# An antibody Fv against a DUF4878 domain-containing protein

## The starting interface

The target is a DUF4878 domain-containing protein from the Nitrospinae/Tectomicrobia group, possibly a single domain of it. All structures and binding effects here come from computation, with nothing measured at the bench.

Target: MAHLRSIRVGLAVGILGLWACGPGASTPEGIARRFMDRYYVAIDLRGARELCTGLALSKIDQQLELTRGVEINLDTRKPDVRYRLVDFKERGKLRKVFLFEGEVRVPKAGTYKKRCLITLREKGGAWKVSNFADQDTS

Starting Fv: VH: QVQLQQSGPGLVKPSQTLSLTCTVAGGSISSIYLDWSWIRQPAGKGLEWIGRIDYRGSTDYNPSLKSRVTISVDTSKNQFSLRLSSVTAEDTAVYYCARVLQIDPIDIGILDVWGKGTTVTVSS VL: AIRMTQSPSSLSASVGDRVTITCQASQDISDELNWYQQKPGKAPKLLIYVASKLYTGVPSRFSGSGFGTDFTFTISSLQPEDIATYYCQQSYSDVWTFGQGTKLEIK

Numbering is sequential along each chain. H: and L: mark the binder's heavy and light chains; unprefixed residues belong to the target.

CDR-H1 and CDR-H2 rest on the target helix spanning Leu55 to Gln62. CDR-H3 reaches across the strands bearing Leu117, Arg121 and Asn131, while the light chain meets Arg91, Arg95 and Lys123. Each variant is built on, and compared with, the template: the best design so far.

## CDR-H2, CDR-H3 and the edge of CDR-L1

Variant 1 is H:Y55R/H:D104I. In the template, H:Tyr55 lies against Ser58, and H:Asp104 forms a salt bridge with Lys59 and a hydrogen bond with Asn131. Predicted affinity decreases sharply, and no reliable pose emerges. Isoleucine can make neither polar interaction, though the arginine may share the blame.

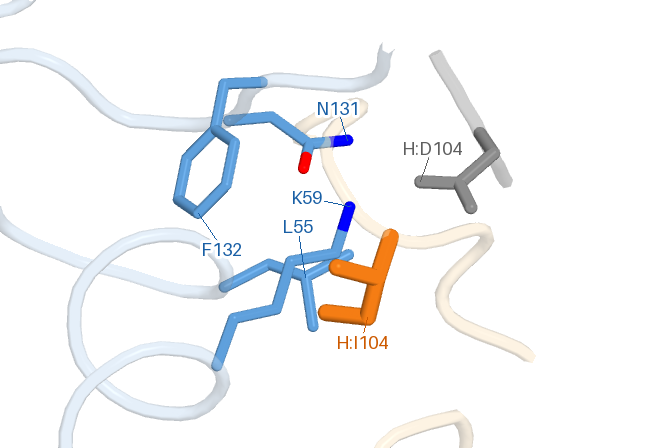
H:D104I overlaid on the template pose near Leu55, Lys59, Asn131 and Phe132, with the old side chain gray, the new one orange and target residues blue. Here and below, any dashes link polar atoms that lie close in one sampled model; some don't hold up in repeat predictions, and the text doesn't count them.

Variant 2, H:R56Y/H:D107E, replaces an arginine that touches Leu57 and hydrogen-bonds to Ser58, and an aspartate that pairs with Arg121 beside Ser130. It is much less likely to bind, by the model, and its placement is uncertain. Glutamate preserves the charge, so its extra length or the loss of the arginine may be responsible.

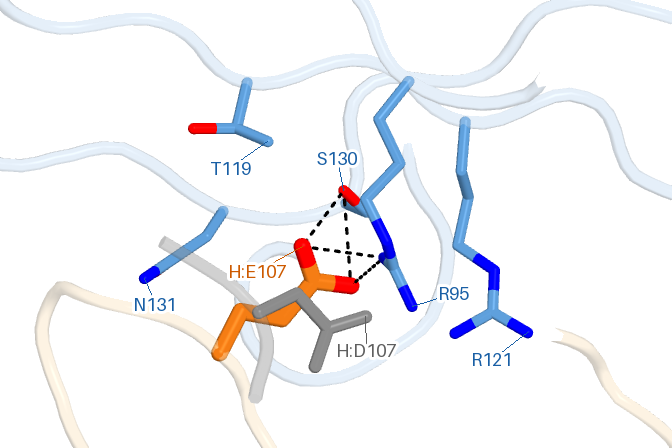
H:D107E with Arg95, Thr119, Arg121, Ser130 and Asn131.

Variant 3, H:D104N/L:S30W, alters the partner of Lys59 and Asn131, along with a serine resting on Arg91. The pair is computed to be strongly unfavorable, leaving no dependable pose. Asparagine gives up the salt bridge, and tryptophan may crowd the serine's site.

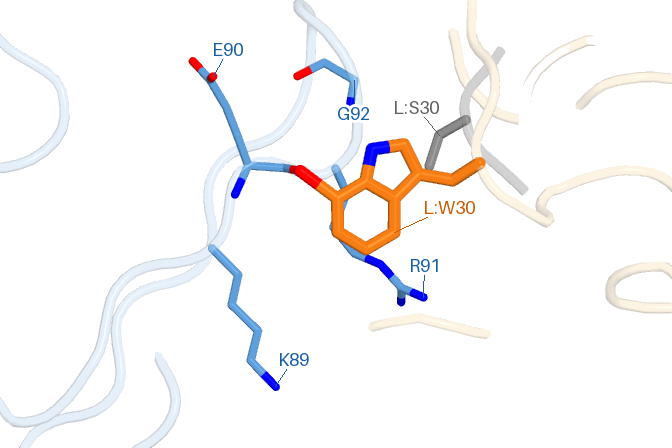
L:S30W beside Lys89, Glu90, Arg91 and Gly92.

Variant 4 is H:R56V/H:D104E/H:P105R. Besides the contacts with Leu57, Ser58, Lys59 and Asn131 already described, it involves H:Pro105, which sits on Leu117 and makes a backbone hydrogen bond to Asn131. The variant is predicted to bind more weakly, in a different pose. H:Val56 has no stable partner, H:Glu104 grazes Lys89 and Arg91, and H:Arg105 pairs with Asp87 and lies on Leu99 and Leu117, near the like-charged Arg115. The new salt bridge apparently cannot make up for the original arrangement.

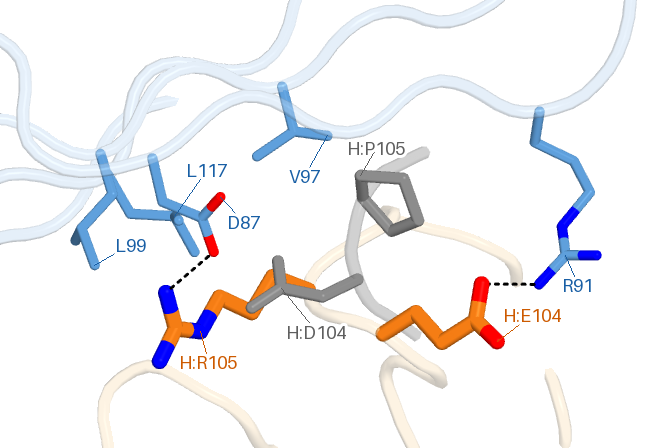
H:P105R and H:D104E near Asp87, Arg91, Val97, Leu99 and Leu117, with the old binder overlaid on the new pose.

## The tip of CDR-H3 and the light-chain loops

Variant 5, H:I106Y, replaces a residue whose contact is a backbone hydrogen bond to Asn131. Predicted affinity increases, making this the template. Tyrosine keeps that bond and covers Val97 and Leu117, so burial of nonpolar surface is a likely reason. Elsewhere, H:Gln102 now meets Leu55, H:Asp107 meets Arg95, and L:Tyr92 meets Gly92.

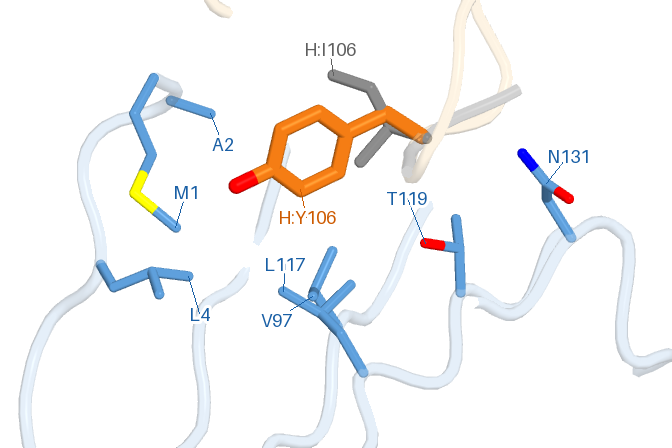
H:I106Y among Val97, Leu117, Thr119 and Asn131.

Variant 6 is H:D107V/L:S30E/L:Y92R. H:Asp107 now engages Arg95, Arg121 and Ser130; L:Ser30 touches Arg91; and L:Tyr92 lies along Arg91 to Arg95, hydrogen-bonding to the backbone. The variant is predicted to bind far more weakly and has no settled pose. Removing an acid and adding arginine beside a basic patch could both hurt.

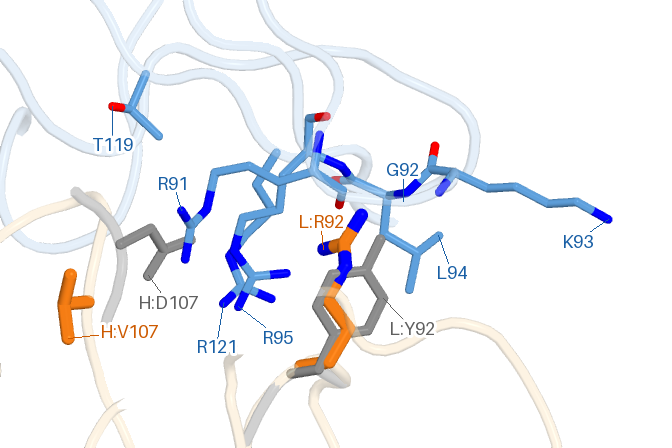
L:Y92R and H:D107V overlaid on the template pose near Arg91, Leu94, Arg95 and Arg121.

Variant 7, H:I32V/H:D107F/L:S30I, changes that same aspartate and serine, plus the isoleucine against Leu55, Ser58, Lys59 and Gln62. By the model, binding becomes much less likely, with no trustworthy pose. Phenylalanine cannot replace the aspartate's polar bonds, but its effect is inseparable from the other two.

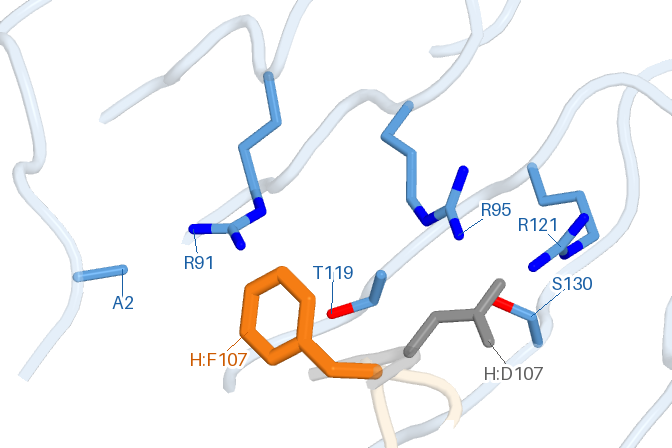
H:D107F overlaid on the template pose near Arg95, Thr119, Arg121 and Ser130.

Variant 8 is H:D104E/H:Y106I/L:D94Y. The outgoing residues contact, respectively, Lys59 and Asn131; Val97, Leu117 and Asn131; and Arg121, through a salt bridge. The combination is computed to be favorable and becomes the template. H:Glu104 retains both of the aspartate's interactions, the restored H:Ile106 touches Arg91, Arg95 and Val97, and L:Tyr94 lies against Arg121 and Lys123. Aromatic packing on these long side chains may offset the salt bridges that Arg121 loses to L:Asp94 and H:Asp107, but no single replacement can be credited.

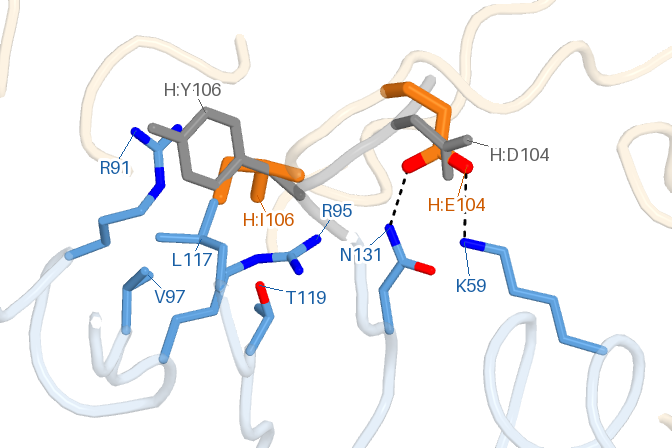
H:Y106I and H:D104E with Lys59, Arg91, Arg95, Val97 and Asn131.

## Around target Arg91 and Arg95

Variant 9 is H:I108E/L:D28T/L:S30W. H:Ile108 only brushes Arg91 and Arg95, L:Asp28 touches Gly92, and L:Ser30 hydrogen-bonds to Arg91. Predicted affinity decreases steeply, and the model cannot place the Fv with confidence. Tryptophan may again be too bulky, although it is never tested alone.

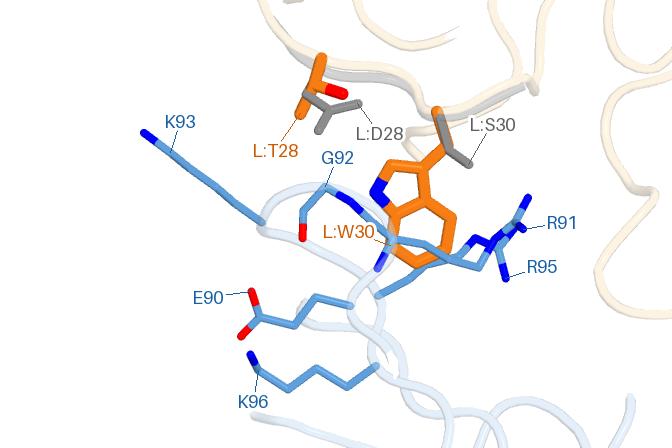
L:S30W and L:D28T overlaid on the template pose near Arg91, Gly92, Lys93 and Arg95.

Variant 10, H:I108R, changes only that isoleucine at the fringe of Arg91 and Arg95. It is computed to be highly unfavorable, without a credible pose. Charge repulsion is plausible, but the glutamate-containing variant also loses. The sparse contacts explain little; the isoleucine may support the loop's shape.

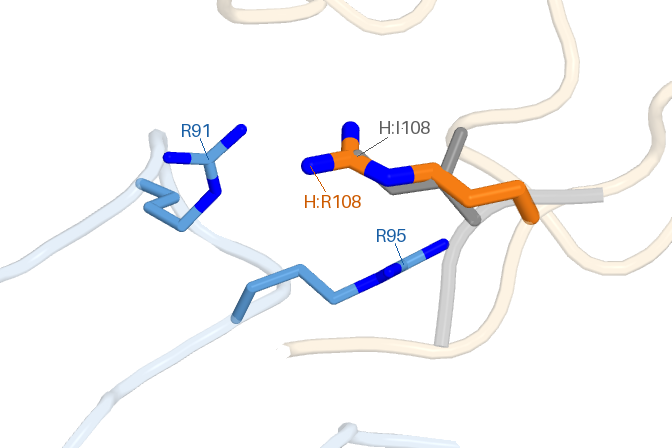
H:I108R next to Arg91 and Arg95.

Variant 11 is H:R56L/H:D107T/L:S30D. Here H:Arg56 bonds to Ser58 and Asp61, H:Asp107 to Arg95 and Ser130, and L:Ser30 to Arg91. Binding is predicted to be far weaker, and no pose is well defined. The heavy-chain replacements forfeit salt bridges, which an added acid near Arg91 apparently cannot offset.

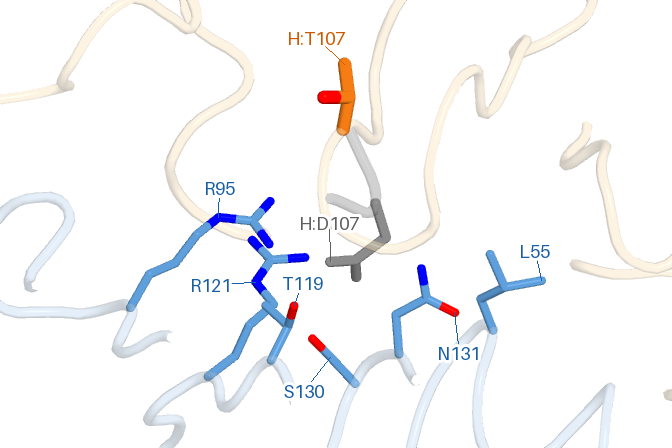
H:D107T overlaid on the template pose near Arg95, Arg121, Ser130 and Asn131.

## CDR-H3 and its surroundings

Variant 12, H:D35G/H:G109E, replaces two residues with no persistent target contact. It is predicted to bind more tightly and is carried forward as the template. H:Glu109 forms a salt bridge with Arg121, plausibly supplying the acid that arginine lost earlier. H:Gly35 stays off the target, and its contribution is unknown. H:Ile106 regains its backbone bond to Asn131, while H:Arg56 loses its bond to Ser58.

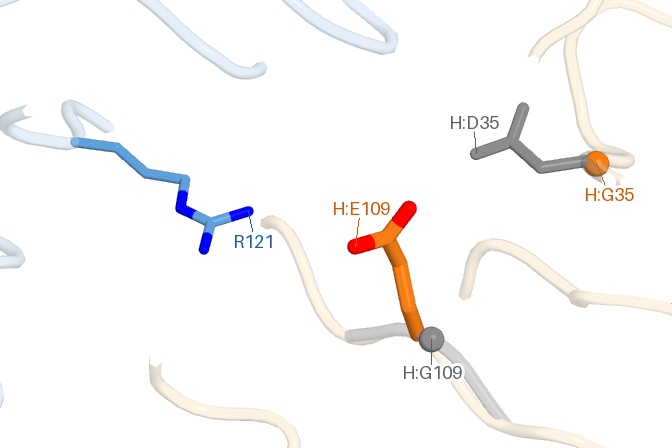
H:G109E and H:D35G, shown with Arg121.

Variant 13, H:P105R, replaces just the proline that rests on Leu117 and bonds through its backbone to Asn131. The model finds it much less likely to bind and gives no firm pose. Proline probably both stiffens the loop and suits the nonpolar leucine, which would also fit the shifted pose in variant 4.

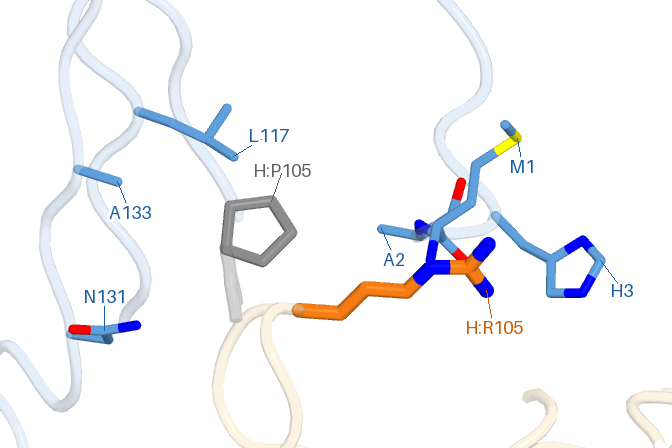
H:P105R overlaid on the template pose near Leu117, Asn131 and Ala133.

Variant 14 is H:D107K/L:K53V. The aspartate bonds to Arg95 and Ser130, whereas the lysine has no lasting target partner. Predicted affinity decreases greatly, and the pose changes: H:Lys107 makes a backbone hydrogen bond to Arg77, and L:Val53 touches Leu74. Reversing the charge between Arg95 and Arg121 probably disfavors the original site.

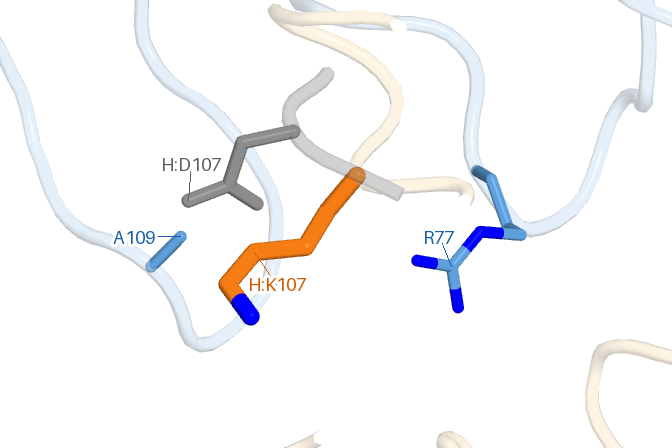
H:D107K near Arg77 and Ala109, with the old binder overlaid on the new pose.

Variant 15, H:P105L/H:I106L/H:D107E, changes the stretch that covers Val97, Leu117 and Thr119 and bonds to Arg95, Ser130 and Asn131. It is predicted to bind much more weakly, with no reliable pose. Nonpolar character and charge are preserved, suggesting that exact shape matters here.

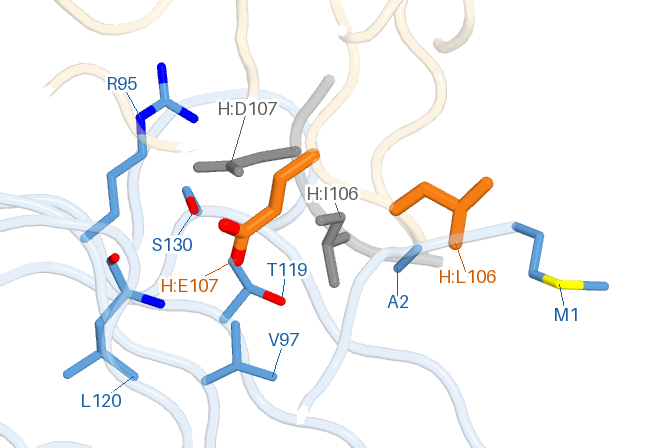
H:D107E and H:I106L overlaid on the template pose near Arg95, Val97, Thr119 and Ser130.

## The whole interface

The best design is variant 12, carrying H:D35G/H:D104E/H:G109E/L:D94Y relative to the start. It is far more likely to bind than the starting Fv, by the model, and its interface is predicted with confidence.

Final Fv: VH: QVQLQQSGPGLVKPSQTLSLTCTVAGGSISSIYLGWSWIRQPAGKGLEWIGRIDYRGSTDYNPSLKSRVTISVDTSKNQFSLRLSSVTAEDTAVYYCARVLQIEPIDIEILDVWGKGTTVTVSS VL: AIRMTQSPSSLSASVGDRVTITCQASQDISDELNWYQQKPGKAPKLLIYVASKLYTGVPSRFSGSGFGTDFTFTISSLQPEDIATYYCQQSYSYVWTFGQGTKLEIK

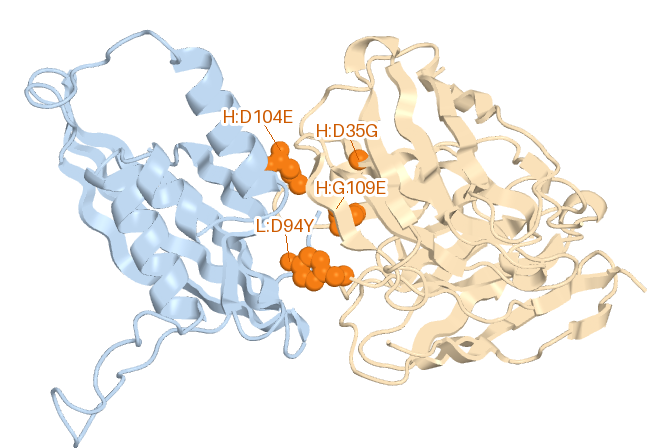
The final complex, with the target pale blue, the binder pale orange and side chains that differ from the start as orange spheres.

The predictions favor acids precisely placed against this basic surface: H:Glu104 (or aspartate) at Lys59, H:Asp107 at Arg95, H:Glu109 at Arg121, and L:Asp31 and L:Glu32 at Arg91. They also favor nonpolar cover for the strands, from H:Pro105 and isoleucine or tyrosine at H:106, with backbone bonds to Asn131. L:Tyr92 follows the Arg91 to Arg95 segment, L:Tyr94 lies on Arg121 and Lys123, and H:Ile32, H:Tyr33 and H:Arg56 hold the helix.

The clearest things to avoid are arginines at H:105 and H:108, each computed to be strongly unfavorable alone. Every variant replacing H:Asp107, H:Arg56 or L:Ser30 also loses predicted affinity. Those always carry other replacements, so keeping a short acid, an arginine and a small polar residue at these positions is the cautious reading.